# A nanobody against an uncharacterized E. coli endonuclease

The binder covers a largely helical surface of an uncharacterized Escherichia coli endonuclease, shown here as what may be a single domain. The site mixes exposed aromatic and aliphatic side chains with charged ones and extends onto neighbouring loops. All structures and effects on binding come from computation, not experiment.

Target: DIHGRVVRVLDGDTIEVMDSRKAVRIRLVNIDAPEKKQDYGRWSTDMMKSLVAGKTVTVTYFQRDRYGRILGQVYAPDGMNVNQFMVRAGAAWVYEQYNTDPVLPVLQNEARQQKRGLWSDADPVPPWIWRHRK

Starting nanobody: QVQLVESGGGLVQAGGSLRLSCTASGYSIRNPVLAWYRQAPGKERELVAAITTYGSTNYADSVKGRFTISRDNTKNTVSLQMDSLKPEDTAVYYCNALGIVITPGRDGNFWGQGTQVTVSS

A model of the two together, with the target as the first chain:
Amino acid sequence: DIHGRVVRVLDGDTIEVMDSRKAVRIRLVNIDAPEKKQDYGRWSTDMMKSLVAGKTVTVTYFQRDRYGRILGQVYAPDGMNVNQFMVRAGAAWVYEQYNTDPVLPVLQNEARQQKRGLWSDADPVPPWIWRHRK
Amino acid sequence: QVQLVESGGGLVQAGGSLRLSCTASGYSIRNPVLAWYRQAPGKERELVAAITTYGSTNYADSVKGRFTISRDNTKNTVSLQMDSLKPEDTAVYYCNALGIVITPGRDGNFWGQGTQVTVSS
Repeated sequence: DIHGRVVRVLDGDTIEVMDSRKAVRIRLVNIDAPEKKQDYGRWSTDMMKSLVAGKTVTVTYFQRDRYGRILGQVYAPDGMNVNQFMVRAGAAWVYEQYNTDPVLPVLQNEARQQKRGLWSDADPVPPWIWRHRK
Repeated sequence: QVQLVESGGGLVQAGGSLRLSCTASGYSIRNPVLAWYRQAPGKERELVAAITTYGSTNYADSVKGRFTISRDNTKNTVSLQMDSLKPEDTAVYYCNALGIVITPGRDGNFWGQGTQVTVSS
């Protein structure tokens, strides 16, 4: 596991954590946040900042990508699962094709029913679709 | 135990204004999302407005330009300024917090009991 202070929030699914003397990039696994210029991009980034900015987090992971990013689950100091909260808050989509967390679809359905965040839009567009529409 | 207490509801003439307020108290110390929902008789509960800790907002289309959500993070208070009220705004308004309970370290979806807003013609 990695235990370190969050030194930067890049967007709603990517943060940097200090691991000893080296900052490492963490890509939150199983979720996909709206792109910076996509509707709800700022909602998503602000949500991540509210959960982790300046805090010490625990990252559990199964793999790294070839650029050194850790694909991980992020836990706030209070024990909250940040990947799950992002979905519950309507700040990120579940990556259903690759998803390994059975709780995420349940939380996404709750967020849809409550019209949270991105789900308050009548026709929300997944980030992986939005990237192809531009 | 987390409690949400609404205030500021009442009867007002069309075109008038009201300010709703809600304070979260109890064991929750963080509420990344604070929101107002409303429910008119015979209708489903709908989102009115929501606000994050860092001030990002969203609003239902029907209230944009007339309602303003704001929050005070030091007091865990959320407010809804409602201007240019219409009879269609008549509903029970509920405060909502998607919050974090430190002990035992879990998140929760918390609702107030609601406050009635009635807009007469």

Numbering is sequential along each chain, not by an antibody scheme. The binder's CDR2 lies along the target helix running through Trp43 and Ser50, CDR1 reaches target Leu51 and Phe85, and CDR3 covers target Met80, Phe85, Arg88 and Arg116. Each variant is made from, and compared with, the incumbent, the best design so far.

## CDR1 and its neighbours

Under R30W+P32I, the predicted interface becomes much weaker. Binder Arg30 forms a salt bridge with target Asp78 and a hydrogen bond to the Ser50 backbone, whereas tryptophan finds no lasting partner. Binder Ile32 keeps proline's packing on target Leu51 and Phe85 and adds Ser50. Either the lost polar contacts or a loop loosened by removing proline could be responsible.

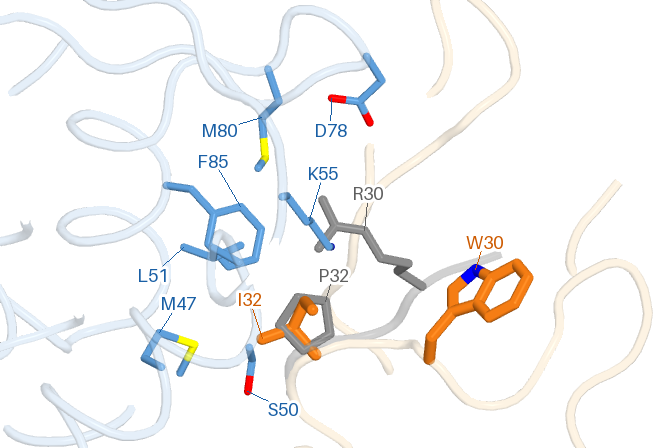
R30W and P32I near target Ser50, Leu51, Asp78 and Phe85, with old side chains gray, new ones orange and target residues blue. Here and below, any dashes link polar atoms that lie close in one sampled model; the discussion ignores those that don't recur across predictions.

Relative to the incumbent, R30V+T52N makes the modelled interaction far weaker. Neither new side chain holds a contact, so the binder gives up both Arg30's polar links and Thr52's packing on target Trp43. The pose shifts, and binder Pro32 leaves target Leu51 and Phe85.

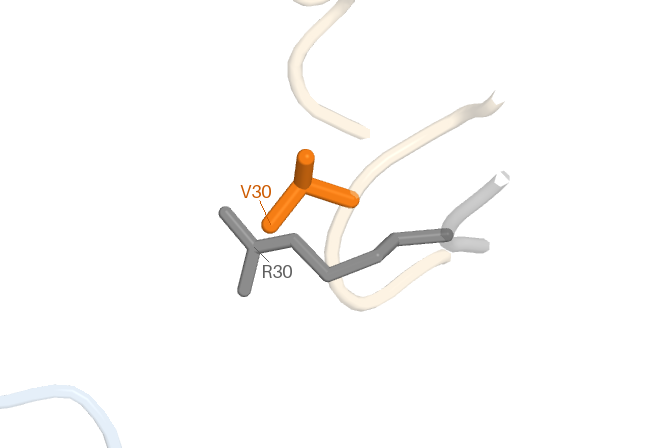
R30V, with the old binder laid onto the new pose and no target residue close enough to draw.

P32W+L98M is predicted to weaken binding greatly, and the complex cannot be modelled with confidence. In the incumbent, binder Pro32 and Leu98 both touch target Phe85, with Leu98 also against Arg88, Ala89 and Arg116. A bulky indole and a flexible methionine may fit this shared patch poorly.

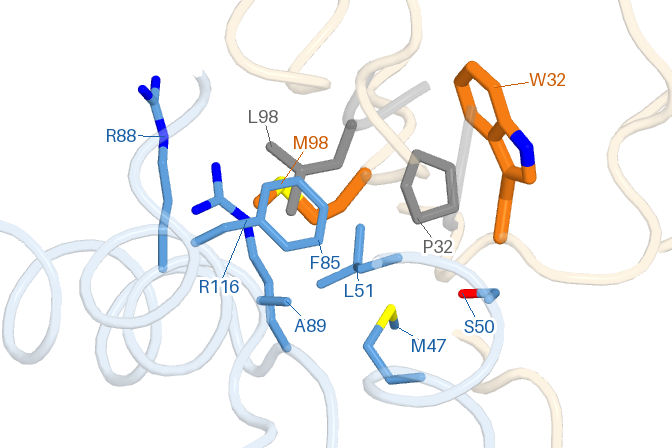
P32W and L98M near target Leu51, Phe85, Arg88, Ala89 and Arg116.

Compared with the incumbent, the binder carrying V33E+T53I shows a large loss of predicted affinity and has no reliable pose. Binder Val33 normally rests on target Trp43 and Met47, where a carboxylate would probably be costly to bury. Isoleucine also removes the hydroxyl of binder Thr53 beside target Ser50.

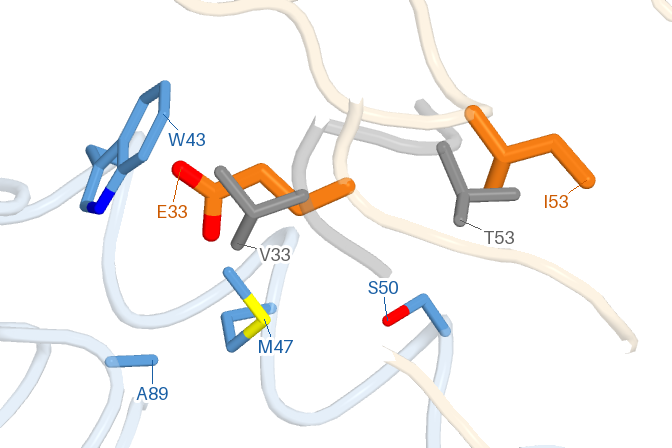
V33E and T53I near target Trp43, Met47 and Ser50.

## CDR2 along the helix

Introducing Y54D+N58D is expected to lower binding sharply. Binder Tyr54 spans target Asp46, Lys49 and Ser50, but the short aspartate reaches only Ser50. Binder Asp58 trades asparagine's hydrogen bond with target Ser120 for packing on Tyr40 and Trp43, plausibly poor surroundings for a charge.

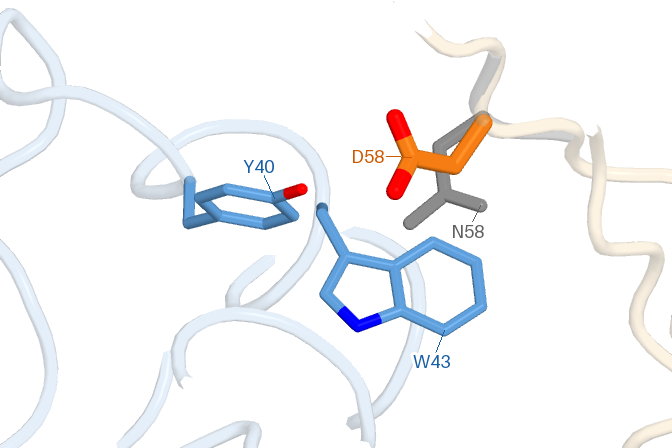
N58D beside target Tyr40 and Trp43, with the old binder laid onto the new pose.

Following R30Q+Y54N+S56Q, the modelled complex is much less stable, with no dependable pose. The binder loses Arg30's charge, Tyr54's ring and Ser56, which packs on target Trp43 and Asp46 and hydrogen-bonds to the latter. Their separate costs cannot be told apart.

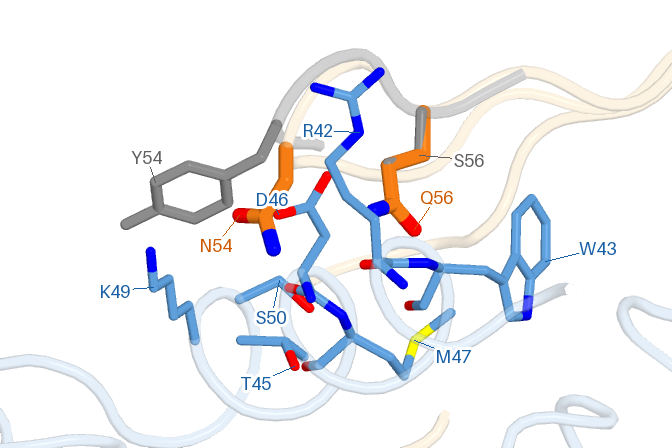
Y54N and S56Q near target Trp43, Asp46, Lys49 and Ser50, with the variant laid onto the earlier pose.

## CDR3 and the patch around Phe85

Under I100F+G108E, the predicted interface becomes weaker. Binder Phe100 keeps isoleucine's contact with target Met80 and adds Asp78, while Glu108, like glycine, only grazes target Arg88 and forms no salt bridge. Binder Val33 and Ala50 come off target Trp43, suggesting that the altered loop disturbs packing elsewhere.

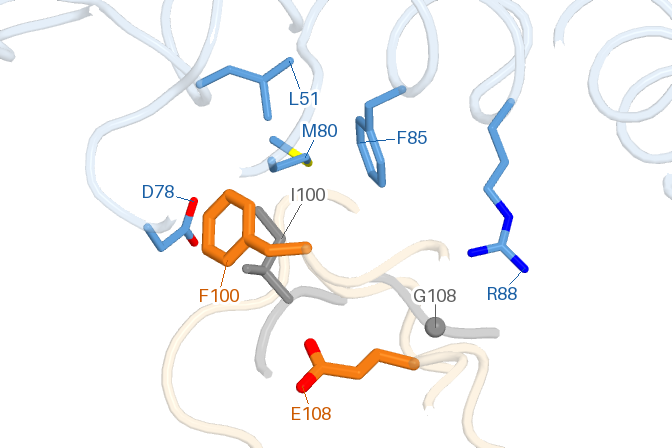
I100F and G108E near target Asp78, Met80 and Arg88.

Relative to the incumbent, T52F+L98I makes the computed interaction much weaker. Binder Phe52 extends from target Trp43 to Asp46 and Met47, but Ile98 keeps only Phe85 and Ala89, losing Arg88 and Arg116. Binder Tyr54 and Ser56 stop packing on target Asp46, and binder Tyr37 loses its hydrogen bond to the Gln114 backbone. New links from binder Glu44 to target Lys115 and from Tyr54 to target Ala53 apparently do not compensate.

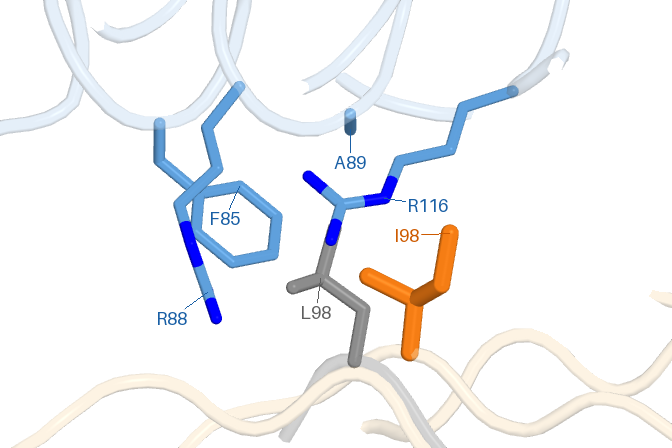
L98I near target Phe85, Arg88, Ala89 and Arg116.

I100L+G108K weakens predicted binding considerably. Binder residue 100 moves from target Met80 to Phe85, and Lys108 only brushes target Arg88, a like charge. Binder Arg30 loses its bridge to target Asp78, although binder Leu47 and Asn58 gain packing on target Lys115 and Tyr40, respectively. Both variants replacing Gly108 fare poorly, so its flexibility may matter, but both also change Ile100.

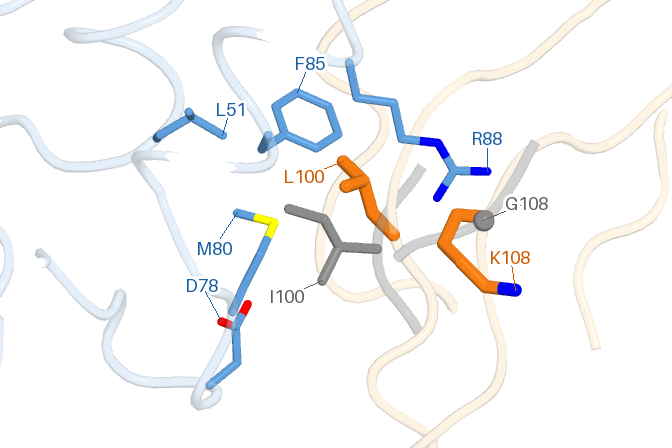
I100L and G108K near target Met80, Phe85 and Arg88.

Compared with the incumbent, the binder carrying S28N+D107V shows a gain in predicted affinity, and it becomes the new incumbent. Binder residue 28 has no stable contact in either form. Val107 gives up aspartate's salt bridge with target Arg88, but hydrogen-bonds to it through the binder backbone and packs on Met80 as well as Phe85. Binder Val101 gains target Asp78 and Met80, while the binder's Arg30, Val33 and Ile100 let go of target Asp78, Trp43 and Met80, respectively. Nonpolar cover may be worth more here than an ion pair, though D107V is not tested alone.

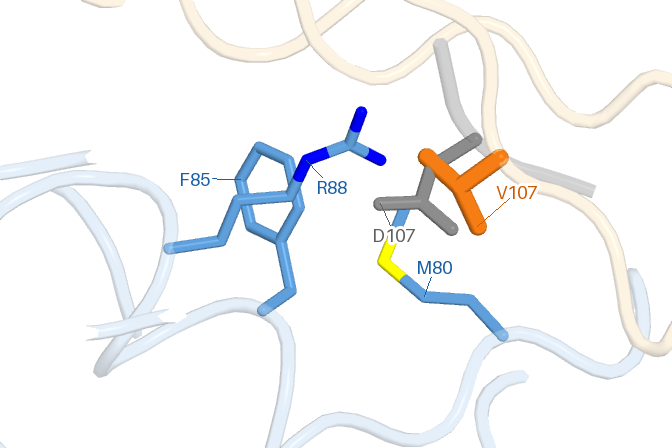
D107V near target Met80, Phe85 and Arg88.

## CDR2 together with CDR3

Introducing Y54I+V101I is expected to lower binding steeply, and no trustworthy pose emerges. Isoleucine lacks the broad ring that binder Tyr54 lays across target Asp46, Lys49 and Ser50, and at binder position 101 it may crowd target Asp78 and Met80.

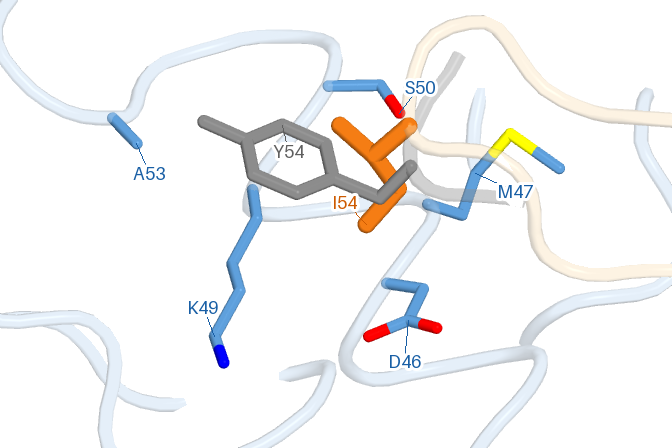
Y54I near target Asp46, Lys49 and Ser50, with the variant laid onto the earlier pose.

Following T53I+S56L+V101Y, the predicted complex is far less stable. Binder Ile53 only skims target Ser50, as threonine does in the incumbent. Binder Leu56 adds target Arg42 to its packing but cannot hydrogen-bond to Asp46. Binder Tyr101 loses target Met80 and scarcely reaches Asp78, and binder Ala50 leaves target Trp43.

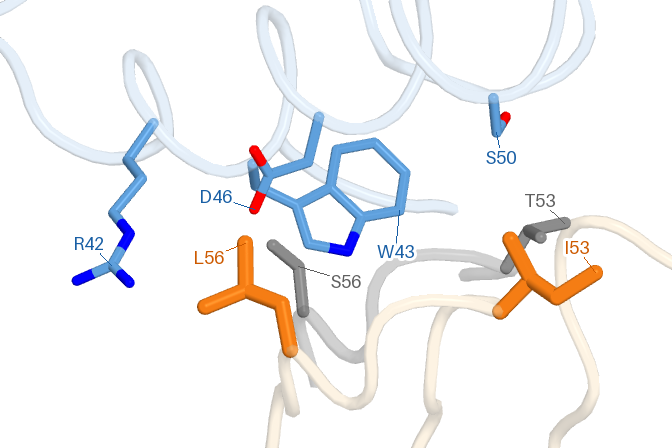
T53I and S56L near target Arg42, Trp43, Asp46 and Ser50.

Under S56W+L98E, the modelled interface becomes much weaker and the binder's placement is uncertain. Tryptophan may be too large for serine's place against target Trp43 and Asp46. Glutamate would put a charge on target Phe85 and Ala89, a likely penalty despite the arginines nearby.

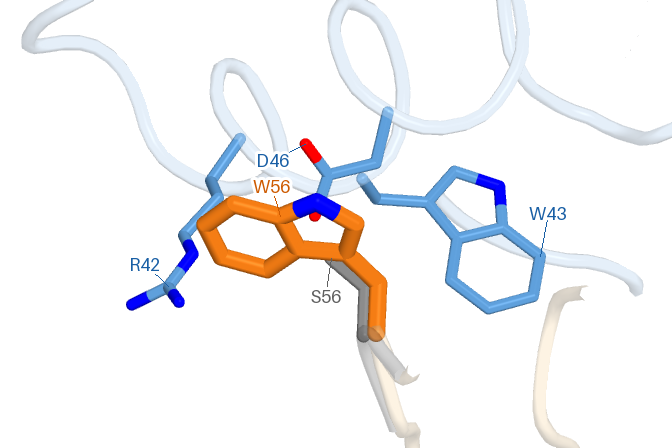
S56W near target Arg42, Trp43 and Asp46, with the variant laid onto the earlier pose.

Relative to the incumbent, S56Y+V101K makes the predicted interaction far weaker, again without a reliable pose. Another ring replaces the binder's small serine. Lysine could in principle pair with target Asp78, but it also removes the compact valine lying on target Met80.

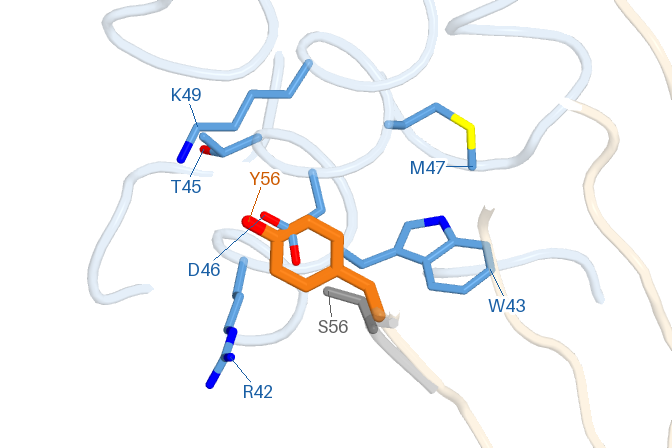
S56Y near target Arg42, Trp43 and Asp46, with the variant laid onto the earlier pose.

S56N+P104T is computed to weaken binding greatly and leaves the pose unresolved. Asparagine is polar but larger than serine, and may not reproduce its hydrogen bond to target Asp46. Threonine replaces binder Pro104, which rests on target Gly79, so the cause could lie in either loop.

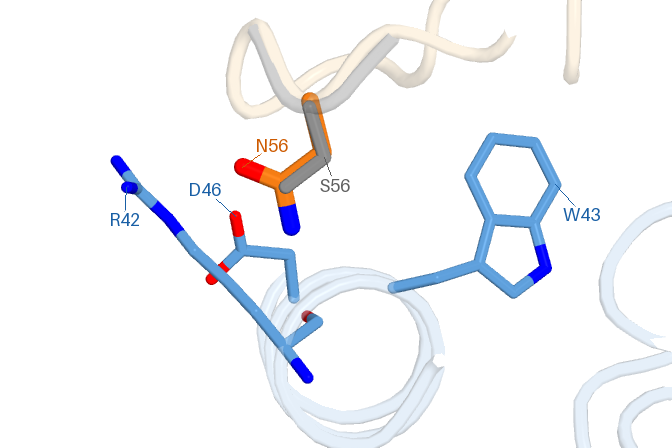
S56N near target Arg42, Trp43 and Asp46, with the variant laid onto the earlier pose.

## The Arg116 and Ser50 edges

Compared with the incumbent, the binder carrying P104S+N109D shows higher predicted affinity, and both mutations are kept. Binder Asn109 only grazes target Arg88, Glu110 and Arg116, whereas aspartate forms a salt bridge with Arg116, plausibly outweighing repulsion from Glu110. Binder Ser104 leaves target Gly79 and just brushes Asp78. Binder Arg30 regains target Asp78 and the Ser50 backbone, and binder Val33 returns to target Trp43. Meanwhile, binder Val101 and Val107 release target Met80, and Val101 also leaves Asp78.

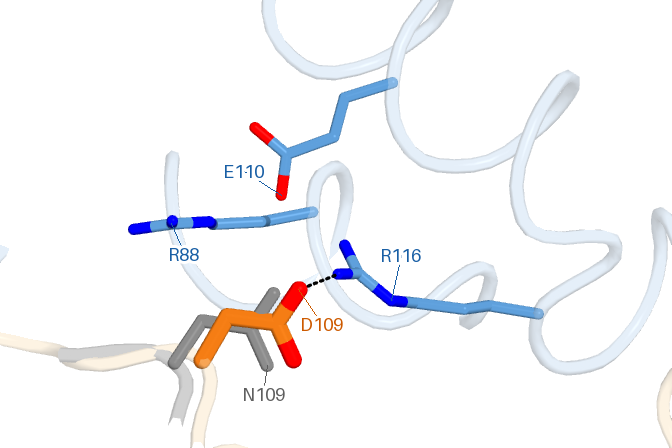
N109D near target Arg88, Glu110 and Arg116.

Introducing I29G+N31I+T53S is expected to raise binding, and this variant becomes the incumbent. Binder Ser53 hydrogen-bonds to target Ser50, which threonine hardly reaches; dropping the methyl may free the hydroxyl to turn. Binder positions 29 and 31 hold no contact before or after, so any effect of theirs is probably indirect. Binder Val33, Tyr37 and Leu47 gain packing on target Phe85, Gln114 and Lys115, respectively. Binder Arg30 loses its polar contacts but also its closeness to the like-charged target Lys55.

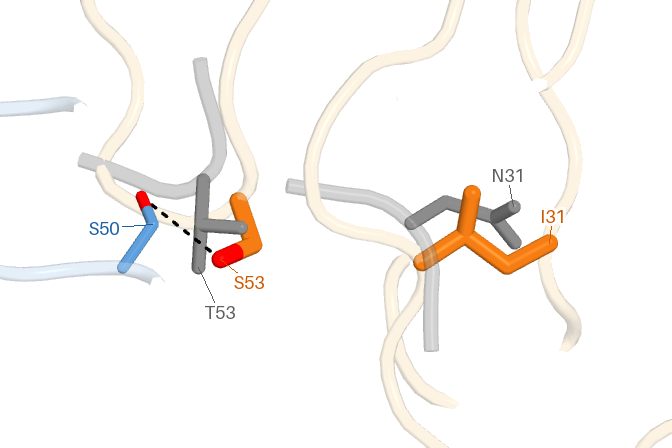
T53S and N31I, with target Ser50.

## What the target wants

The best design carries S28N+I29G+N31I+T53S+P104S+D107V+N109D. Its interface is modelled with confidence, and its predicted binding is far better than the starting nanobody's.

Final nanobody: QVQLVESGGGLVQAGGSLRLSCTASGYNGRIPVLAWYRQAPGKERELVAAITSYGSTNYADSVKGRFTISRDNTKNTVSLQMDSLKPEDTAVYYCNALGIVITSGRVGDFWGQGTQVTVSS

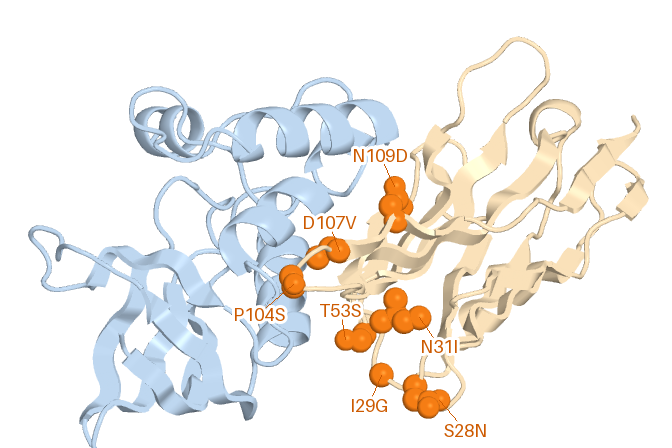
The whole final complex, with the target pale blue, the binder pale orange and side chains that differ from the start as orange spheres.

The predictions favor compact nonpolar side chains around target Met47, Leu51, Met80 and Phe85, supplied by binder Pro32, Val33, Leu98, Val101 and Val107. Along the target helix from Trp43 to Ser50, they favor small hydroxyl-bearing residues at binder positions 52, 53 and 56, with tyrosine at 54. Around the edge, binder Asp109 pairs with target Arg116, binder Asn58 hydrogen-bonds to target Gly117 and Ser120, and framework Tyr37 and Leu47 meet target Gln114 and Lys115. The bridge from binder Arg30 to target Asp78 appears dispensable, although every variant replacing that arginine falls behind.

The predictions disfavor enlarging binder positions 32, 52, 53, 56 or 101, replacing Tyr54 or Leu98, and placing charge on the nonpolar patch. Because every mutation comes with at least one other, these preferences are inferences from combinations.